A binder for this site had to cover the face of a β-sheet on which aliphatic and aromatic side chains lay among charged and polar ones. The chemical problem was to bury the former without stripping the latter of water and leaving them unpartnered. The target was an alkaline metalloprotease from Arsenophonus, possibly a single domain of it, and the binder was a 65-residue miniprotein. All structures and binding outcomes below were estimated by computation, and none was measured.

Target sequence: MTFNSKNSDTNTPISQSYGKKEYKTLGGDGNDILCGREEEINYLSGGKGDDTIYGGNKFDVIAGGDGNDKIYSYGGKDTLIGGKGKDLFIYQSINDSLYSSPDTIMDFETGRDKIDISALSKINGNTIEIKQVNCFSQHKNELIVHCNYNESQNLTSSYLMLDHDGDGQADFQINAFGIINPETDLILF

Starting binder: MRKLVEALEDDEVIIKLIRENGDLYLEYAENEDGKFKPLIDGKVSSEKLVDVFRKNPEKIFKIKF

Predicted starting complex, target first:
């Protein structure tokens, strides 16, 4: 069941700071669908329930909240917080998290959250398998997943990088705090 | 068990995000006259967390990965 909670005060230019347009919306309780604005900085919170959240093409801050949420951050360098529950971060284009401006998932929870990049297996109408490798070898859709533990800060970070066009350099990258386990946490097909 | 997810500390703010048993906790303090004033220390809703980042947009860009 979807619950459409409107906060029109946060949806207007009144919340806009000088030199920036921004948009804020809160889903509240219930299973909501939140849509950001394509050309604004979006601050979106799903709240409670299983929510579906669409960002925009600018820098967005998206929190799923409680429940099992689906997050389509779209373009821009986005900050994503899944929150409580089994959350799904869905990427449909290389431009949704470019290597030059990657998204960061602030609270990725291995074994519960998932990253879906299966759409990227389609290149010019063909399916080219996304294959995990240890180093790029100039083949399309090679994926590197790396986890690092910073002992002095007690902080685990991960990234995944995809060489989509096979030129030996990453085109797409997602950063995360937490462990990304490619065996359980990725949807590649 | 409590697990630090992210920490940013500079001369203006302290922002520490902590995950425990699927819940998110936030330690948020602002520098006031040379002394940090704690504003949030506990379990945080997604709405409040988004507001903290909205108030500190330039700090998000300083998150080092």
């Amino acid at each position: 069941m979807t619950f459409n909670s409107k906060n029109s005060d946060t949806n207007t230019p009144i919340s806009q700071s000088y030199g920036k347009k921004e948009y804020k919306t809160l889903g509240g309780d219930g299973n909501d669908i939140l849509c950001g604005r394509e050309e604004e900085i979006n601050y979106l919170s799903g709240g409670k329930g299983d929510d579906t959240i669409y960002g925009g093409n600018k820098f967005d801050v998206i929190a799923g909240g409680d429940g099992n949420d689906k997050i389509y951050s779209y373009g821009g360098k986005d900050t994503l917080i899944g929150g409580k529950g089994k959350d799904l971060f869905i990427y449909q284009s290389i431009n949704d998290s470019l290597y030059s401006s990657p998204d960061t998932i602030m609270d990725f929870e291995t074994g519960r959250d998932k990253i879906d990049i299966s759409a990227l297996s389609k290149i010019n109408g063909n399916t080219i398998e996304i294959k995990q490798v240890n180093c790029f070898s100039q083949h399309k859709n090679e994926l590197i997943v790396h986890c690092n533990y910073n002992e002095s800060q007690n902080l685990t970070s991960s990234y995944l990088m995809l060489d989509h066009d096979g030129d030996g350099q990453a085109d797409f990258q997602i950063n995360a705090f937490g462990i990304i386990n490619p065996e359980t946490d990725l949807i590649l097909f | 068990m409590r697990k630090l997810v992210e920490a940013l500390e500079d001369d203006e703010v302290i922002i520490k995000l902590i995950r425990e048993n699927g819940d998110l906790y936030l330690e948020y303090a602002e520098n006031e006259d040379g002394k940090f004033k704690p504003l949030i220390d506990g379990k945080v809703s997604s709405e409040k967390l988004v507001d903290v980042f909205r108030k500190n947009p330039e700090k998000i860009f300083k998150i080092k990965f």

Each step made one swap in the binder and was compared with the baseline, the best design up to that point. The first was E6Q, in the first strand, where Glu6 lay against the target's Met106. In the presence of E6Q, predicted binding appeared greatly enhanced, and the variant became the baseline. Gln6 touched both Met106 and Phe177 of the target, and the pose shifted, bringing the binder's Leu4 onto target Leu155 and its Val50 onto target Val61 and Ala63, while some other contacts lapsed. A neutral amide was probably easier than a charge to bury against this nonpolar patch.

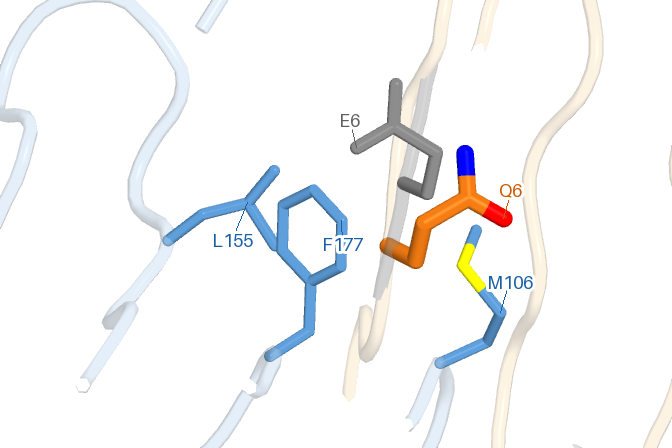
E6Q beside target Met106, Leu155 and Phe177, with the old side chain in gray, the new one in orange and target residues in blue. In every panel, a dashed line is a polar contact in that particular model; the text counts only contacts that most of the models share.

E47I altered the helix, where Glu47 formed a salt bridge with target Lys24, rested against target Leu26 and hydrogen-bonded through its backbone to target Ser45. Here the swap sharply lowered predicted binding. No reliable pose emerged, so its contacts were unknown, although the loss of a charge partner for Lys24 was a plausible cause.

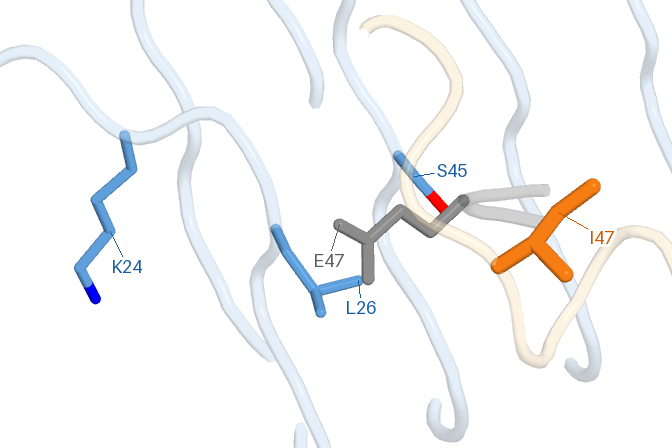
E47I with target Lys24, Leu26 and Ser45.

K62R replaced Lys62, a helix residue with no lasting hold on the target. With K62R in place, computed binding stayed about level, and the baseline was retained. Arg62 found no steady partner either, so exchanging one positive side chain for another seemed to matter little there.

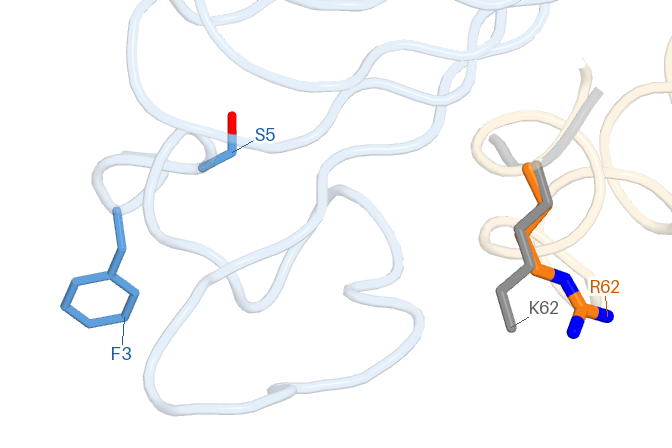
K62R with target Phe3 and Ser5.

L8K changed the first strand at Leu8, which only grazed target Met106. Scored against the baseline, the variant was predicted to bind far worse. Lys8 made no stable contact, and the pose moved, separating the binder's Phe61 from target Lys77. So light an original contact hardly explained the result; the leucine may have helped to organize the binder itself.

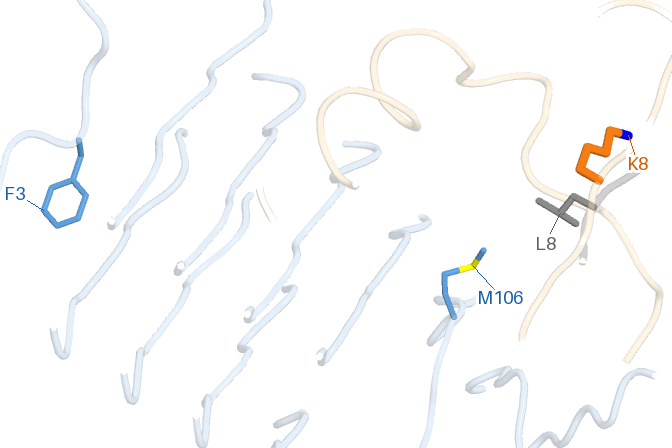
L8K with target Phe3 and Met106.

R19Y fell in the second strand, where Arg19 formed salt bridges with target Asp107 and Glu109 and a hydrogen bond to the Asp107 backbone. In the presence of R19Y, modelled binding appeared greatly diminished. Tyr19 offered only a hydrogen bond to Glu109, and the altered pose brought the binder's Lys43 near the like-charged target Lys84. A neutral hydroxyl was probably a poor substitute for a cation beside this acidic loop.

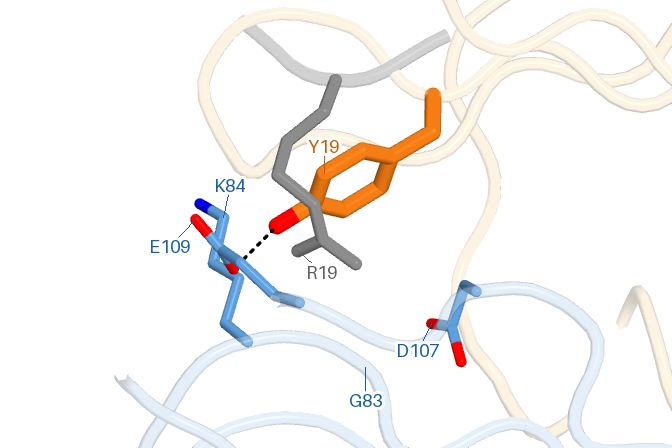
R19Y with target Gly83, Lys84, Asp107 and Glu109.

L4F enlarged Leu4, a first-strand residue seated against target Leu155. Here the swap lowered predicted binding by a wide margin. Phe4 merely brushed target Asn154, and the binder moved, its Phe53 leaving target Met106. The rigid ring apparently could not fit where the smaller, branched leucine had.

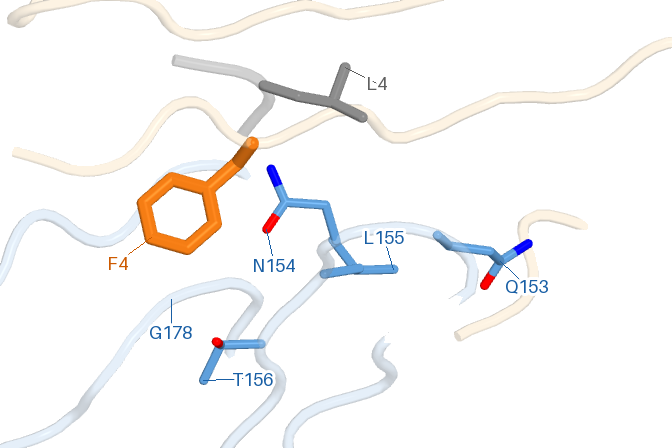
L4F with target Gln153, Asn154, Leu155, Thr156 and Gly178.

R19E returned to Arg19 and its salt bridges with target Asp107 and Glu109. With R19E in place, computed binding fell steeply, and the complex could not be modelled with confidence. A carboxylate would be expected to repel these acidic residues, and both replacements of the arginine pointed to a need for positive charge.

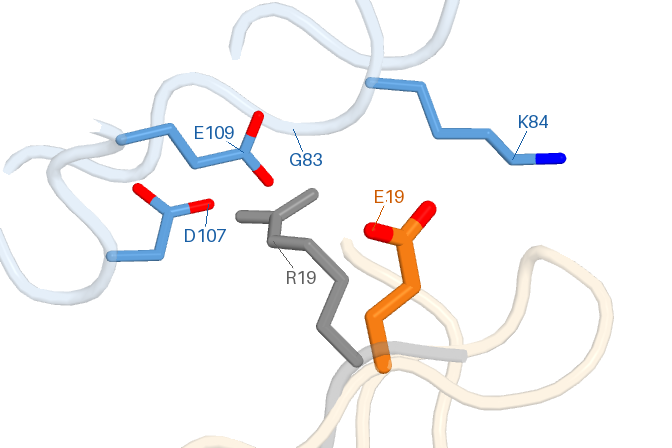
R19E with target Gly83, Lys84, Asp107 and Glu109.

I18E changed the neighboring Ile18, which made no consistent contact with the target. Against the baseline, the variant's predicted binding was judged better, and I18E was carried forward with E6Q. Glu18 did not engage the target either, so the contacts left the gain unexplained.

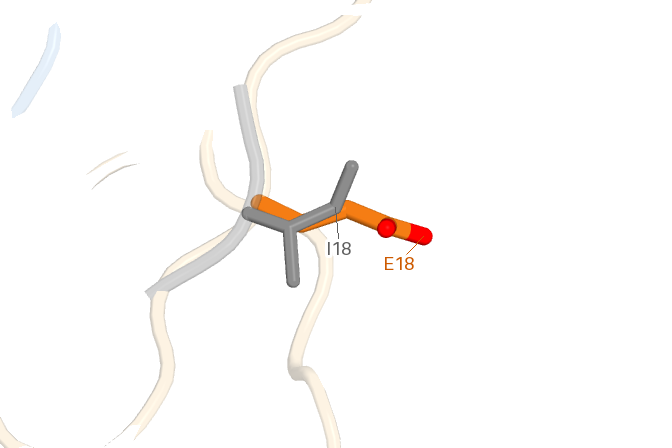
I18E, with no target residue near enough to be drawn.

F61N replaced Phe61, a helix residue lying against target Phe59 and Lys77. In the presence of F61N, predicted binding appeared essentially unaffected, and the swap was not kept. Asn61 gave up the ring's packing but made a backbone hydrogen bond to Lys77. Either that bond compensated or the ring had contributed little.

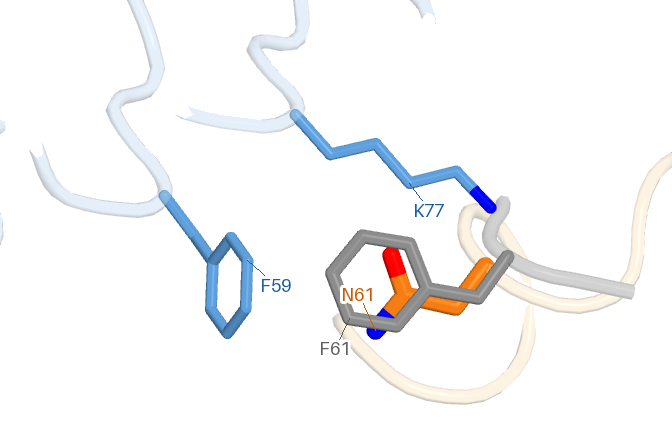
F61N with target Phe59 and Lys77.

F65H altered the C-terminal Phe65, which nestled among target Thr104, Ser157, Asn175, Ala176 and Phe177. Here the swap lowered modelled binding substantially. His65 retained Ser157 and reached target Tyr159 but lost the rest, which suggested that the smaller, more polar imidazole suited the recess less well than a phenyl ring.

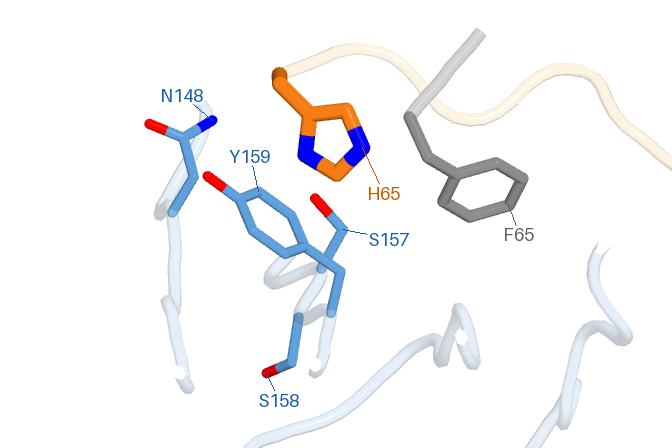
F65H with target Asn148, Ser157, Ser158 and Tyr159, the old binder laid onto the new pose.

V50I added a carbon to Val50, which projected from the helix onto target Tyr43, Val61 and Ala63. With V50I in place, predicted binding fell markedly. Ile50 kept those partners and also touched target Leu44 and Ile62, but the binder's Glu47 lost its backbone hydrogen bond to target Ser45. The extra bulk may have wedged the helix out of position, outweighing the wider contact.

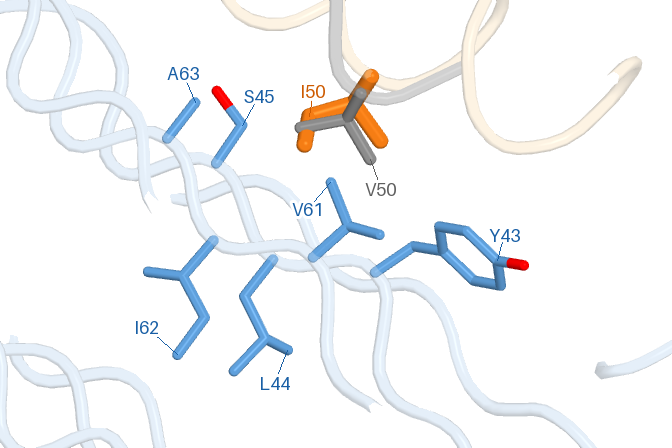
V50I with target Tyr43, Leu44, Ser45, Val61, Ile62 and Ala63.

P57Q replaced Pro57, a helix residue without a persistent partner on the target. Compared with the baseline, the variant was predicted to bind better, and P57Q joined E6Q and I18E. Gln57 hydrogen-bonded to target Thr79 and to the backbone of target Phe59 and Asp60, while the binder's Ile60 moved from target Thr79 to target Met106. The amide probably satisfied polar groups that proline could not, and removing proline may also have eased the helix.

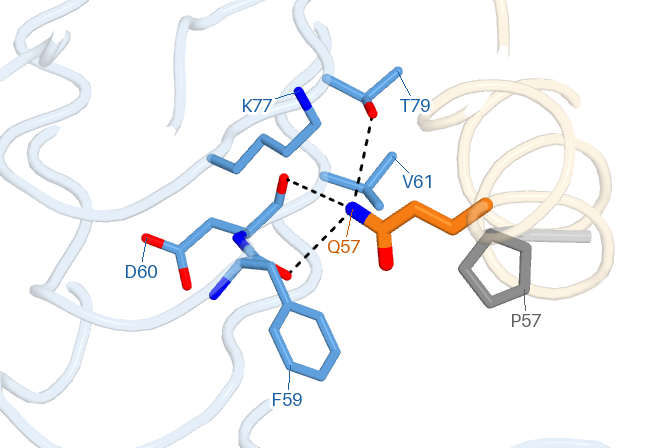
P57Q with target Phe59, Asp60, Val61, Lys77 and Thr79.

A7G removed the methyl group of Ala7, a first-strand residue in faint contact with target Gln153, Leu155 and Phe177. In the presence of A7G, computed binding appeared much diminished, and no dependable pose was found. Such light contacts seemed an insufficient explanation; glycine's flexibility may have loosened the strand.

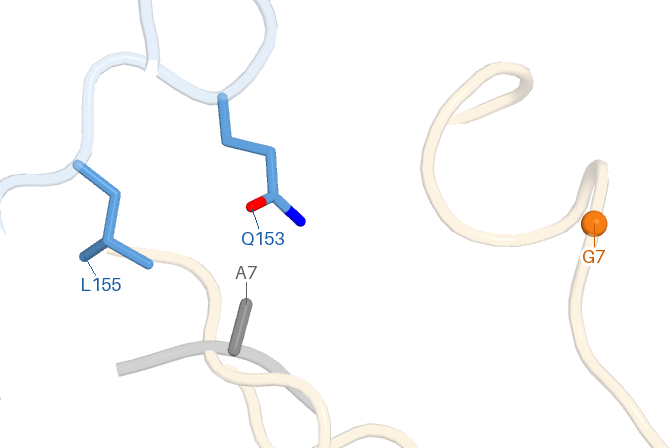
A7G with target Gln153 and Leu155, the variant laid onto the earlier design's pose.

R54K changed the helix at Arg54, which formed a salt bridge with target Glu22 and both touched and hydrogen-bonded to target Tyr43. Here the swap kept predicted binding roughly steady, and the baseline stood. Lys54 preserved only the packing against Tyr43, implying that the arginine's polar bonds had added little.

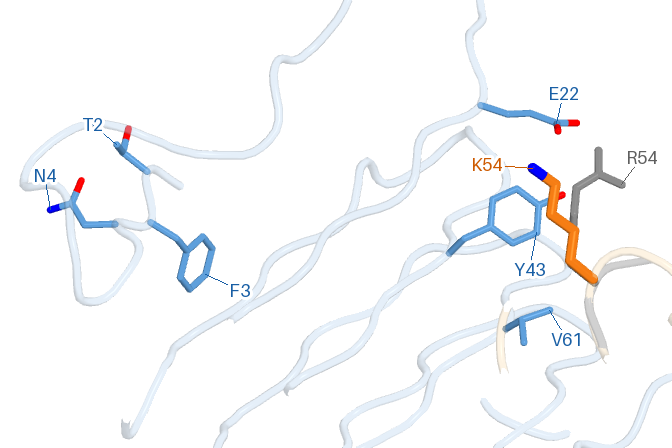
R54K with target Thr2, Phe3, Asn4, Glu22, Tyr43 and Val61.

Q6R revisited Gln6, which rested against target Met106 and Phe177. With Q6R in place, modelled binding fell. Arg6 touched only Phe177, and the binder's Arg19 lost a hydrogen bond to the backbone of target Gly83. Since glutamate had also fared worse than glutamine, this patch seemed to disfavor charge of either sign.

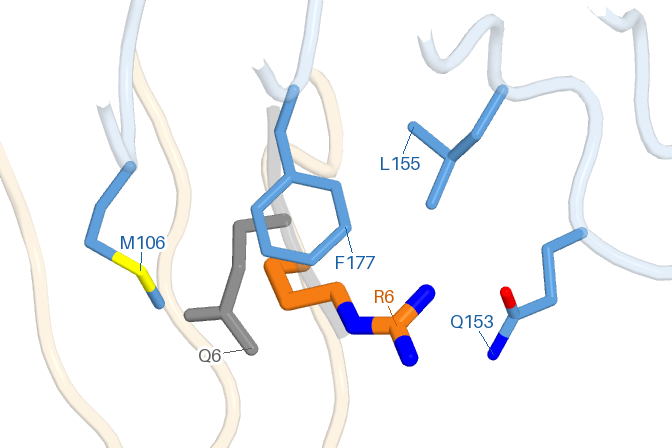
Q6R with target Met106, Gln153, Leu155 and Phe177.

The best design overall thus carried E6Q, I18E and P57Q. Its interface was modelled with confidence, and it was predicted to bind far better than the starting binder.

Final binder: MRKLVQALEDDEVIIKLERENGDLYLEYAENEDGKFKPLIDGKVSSEKLVDVFRKNQEKIFKIKF

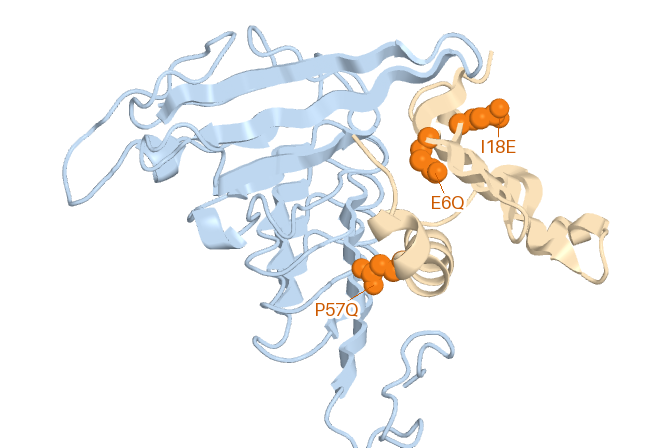
The whole final complex, with the target in pale blue, the binder in pale orange and the side chains that differ from the start as orange spheres.

For this target, the predictions favored closely fitted nonpolar side chains: the binder's Leu4 against target Leu155, its Val50 against target Tyr43, Val61 and Ala63, and its Phe65 beside target Phe177. They favored a neutral amide at binder position 6, over target Met106 and Phe177, and another at 57, within reach of target Thr79 and the nearby loop backbone. Charge was best placed opposite its complement, with the binder's Arg19 facing target Asp107 and Glu109 and its Glu47 near target Lys24, although that last salt bridge was absent from the final model. Glutamate was preferred at binder position 18 for no evident reason, and positions 54, 61 and 62 tolerated the swaps tried. The predictions argued against added bulk at 4 or 50, charge at 6, glycine at 7, lysine at 8, isoleucine at 47, histidine at 65 and loss of the positive charge at 19.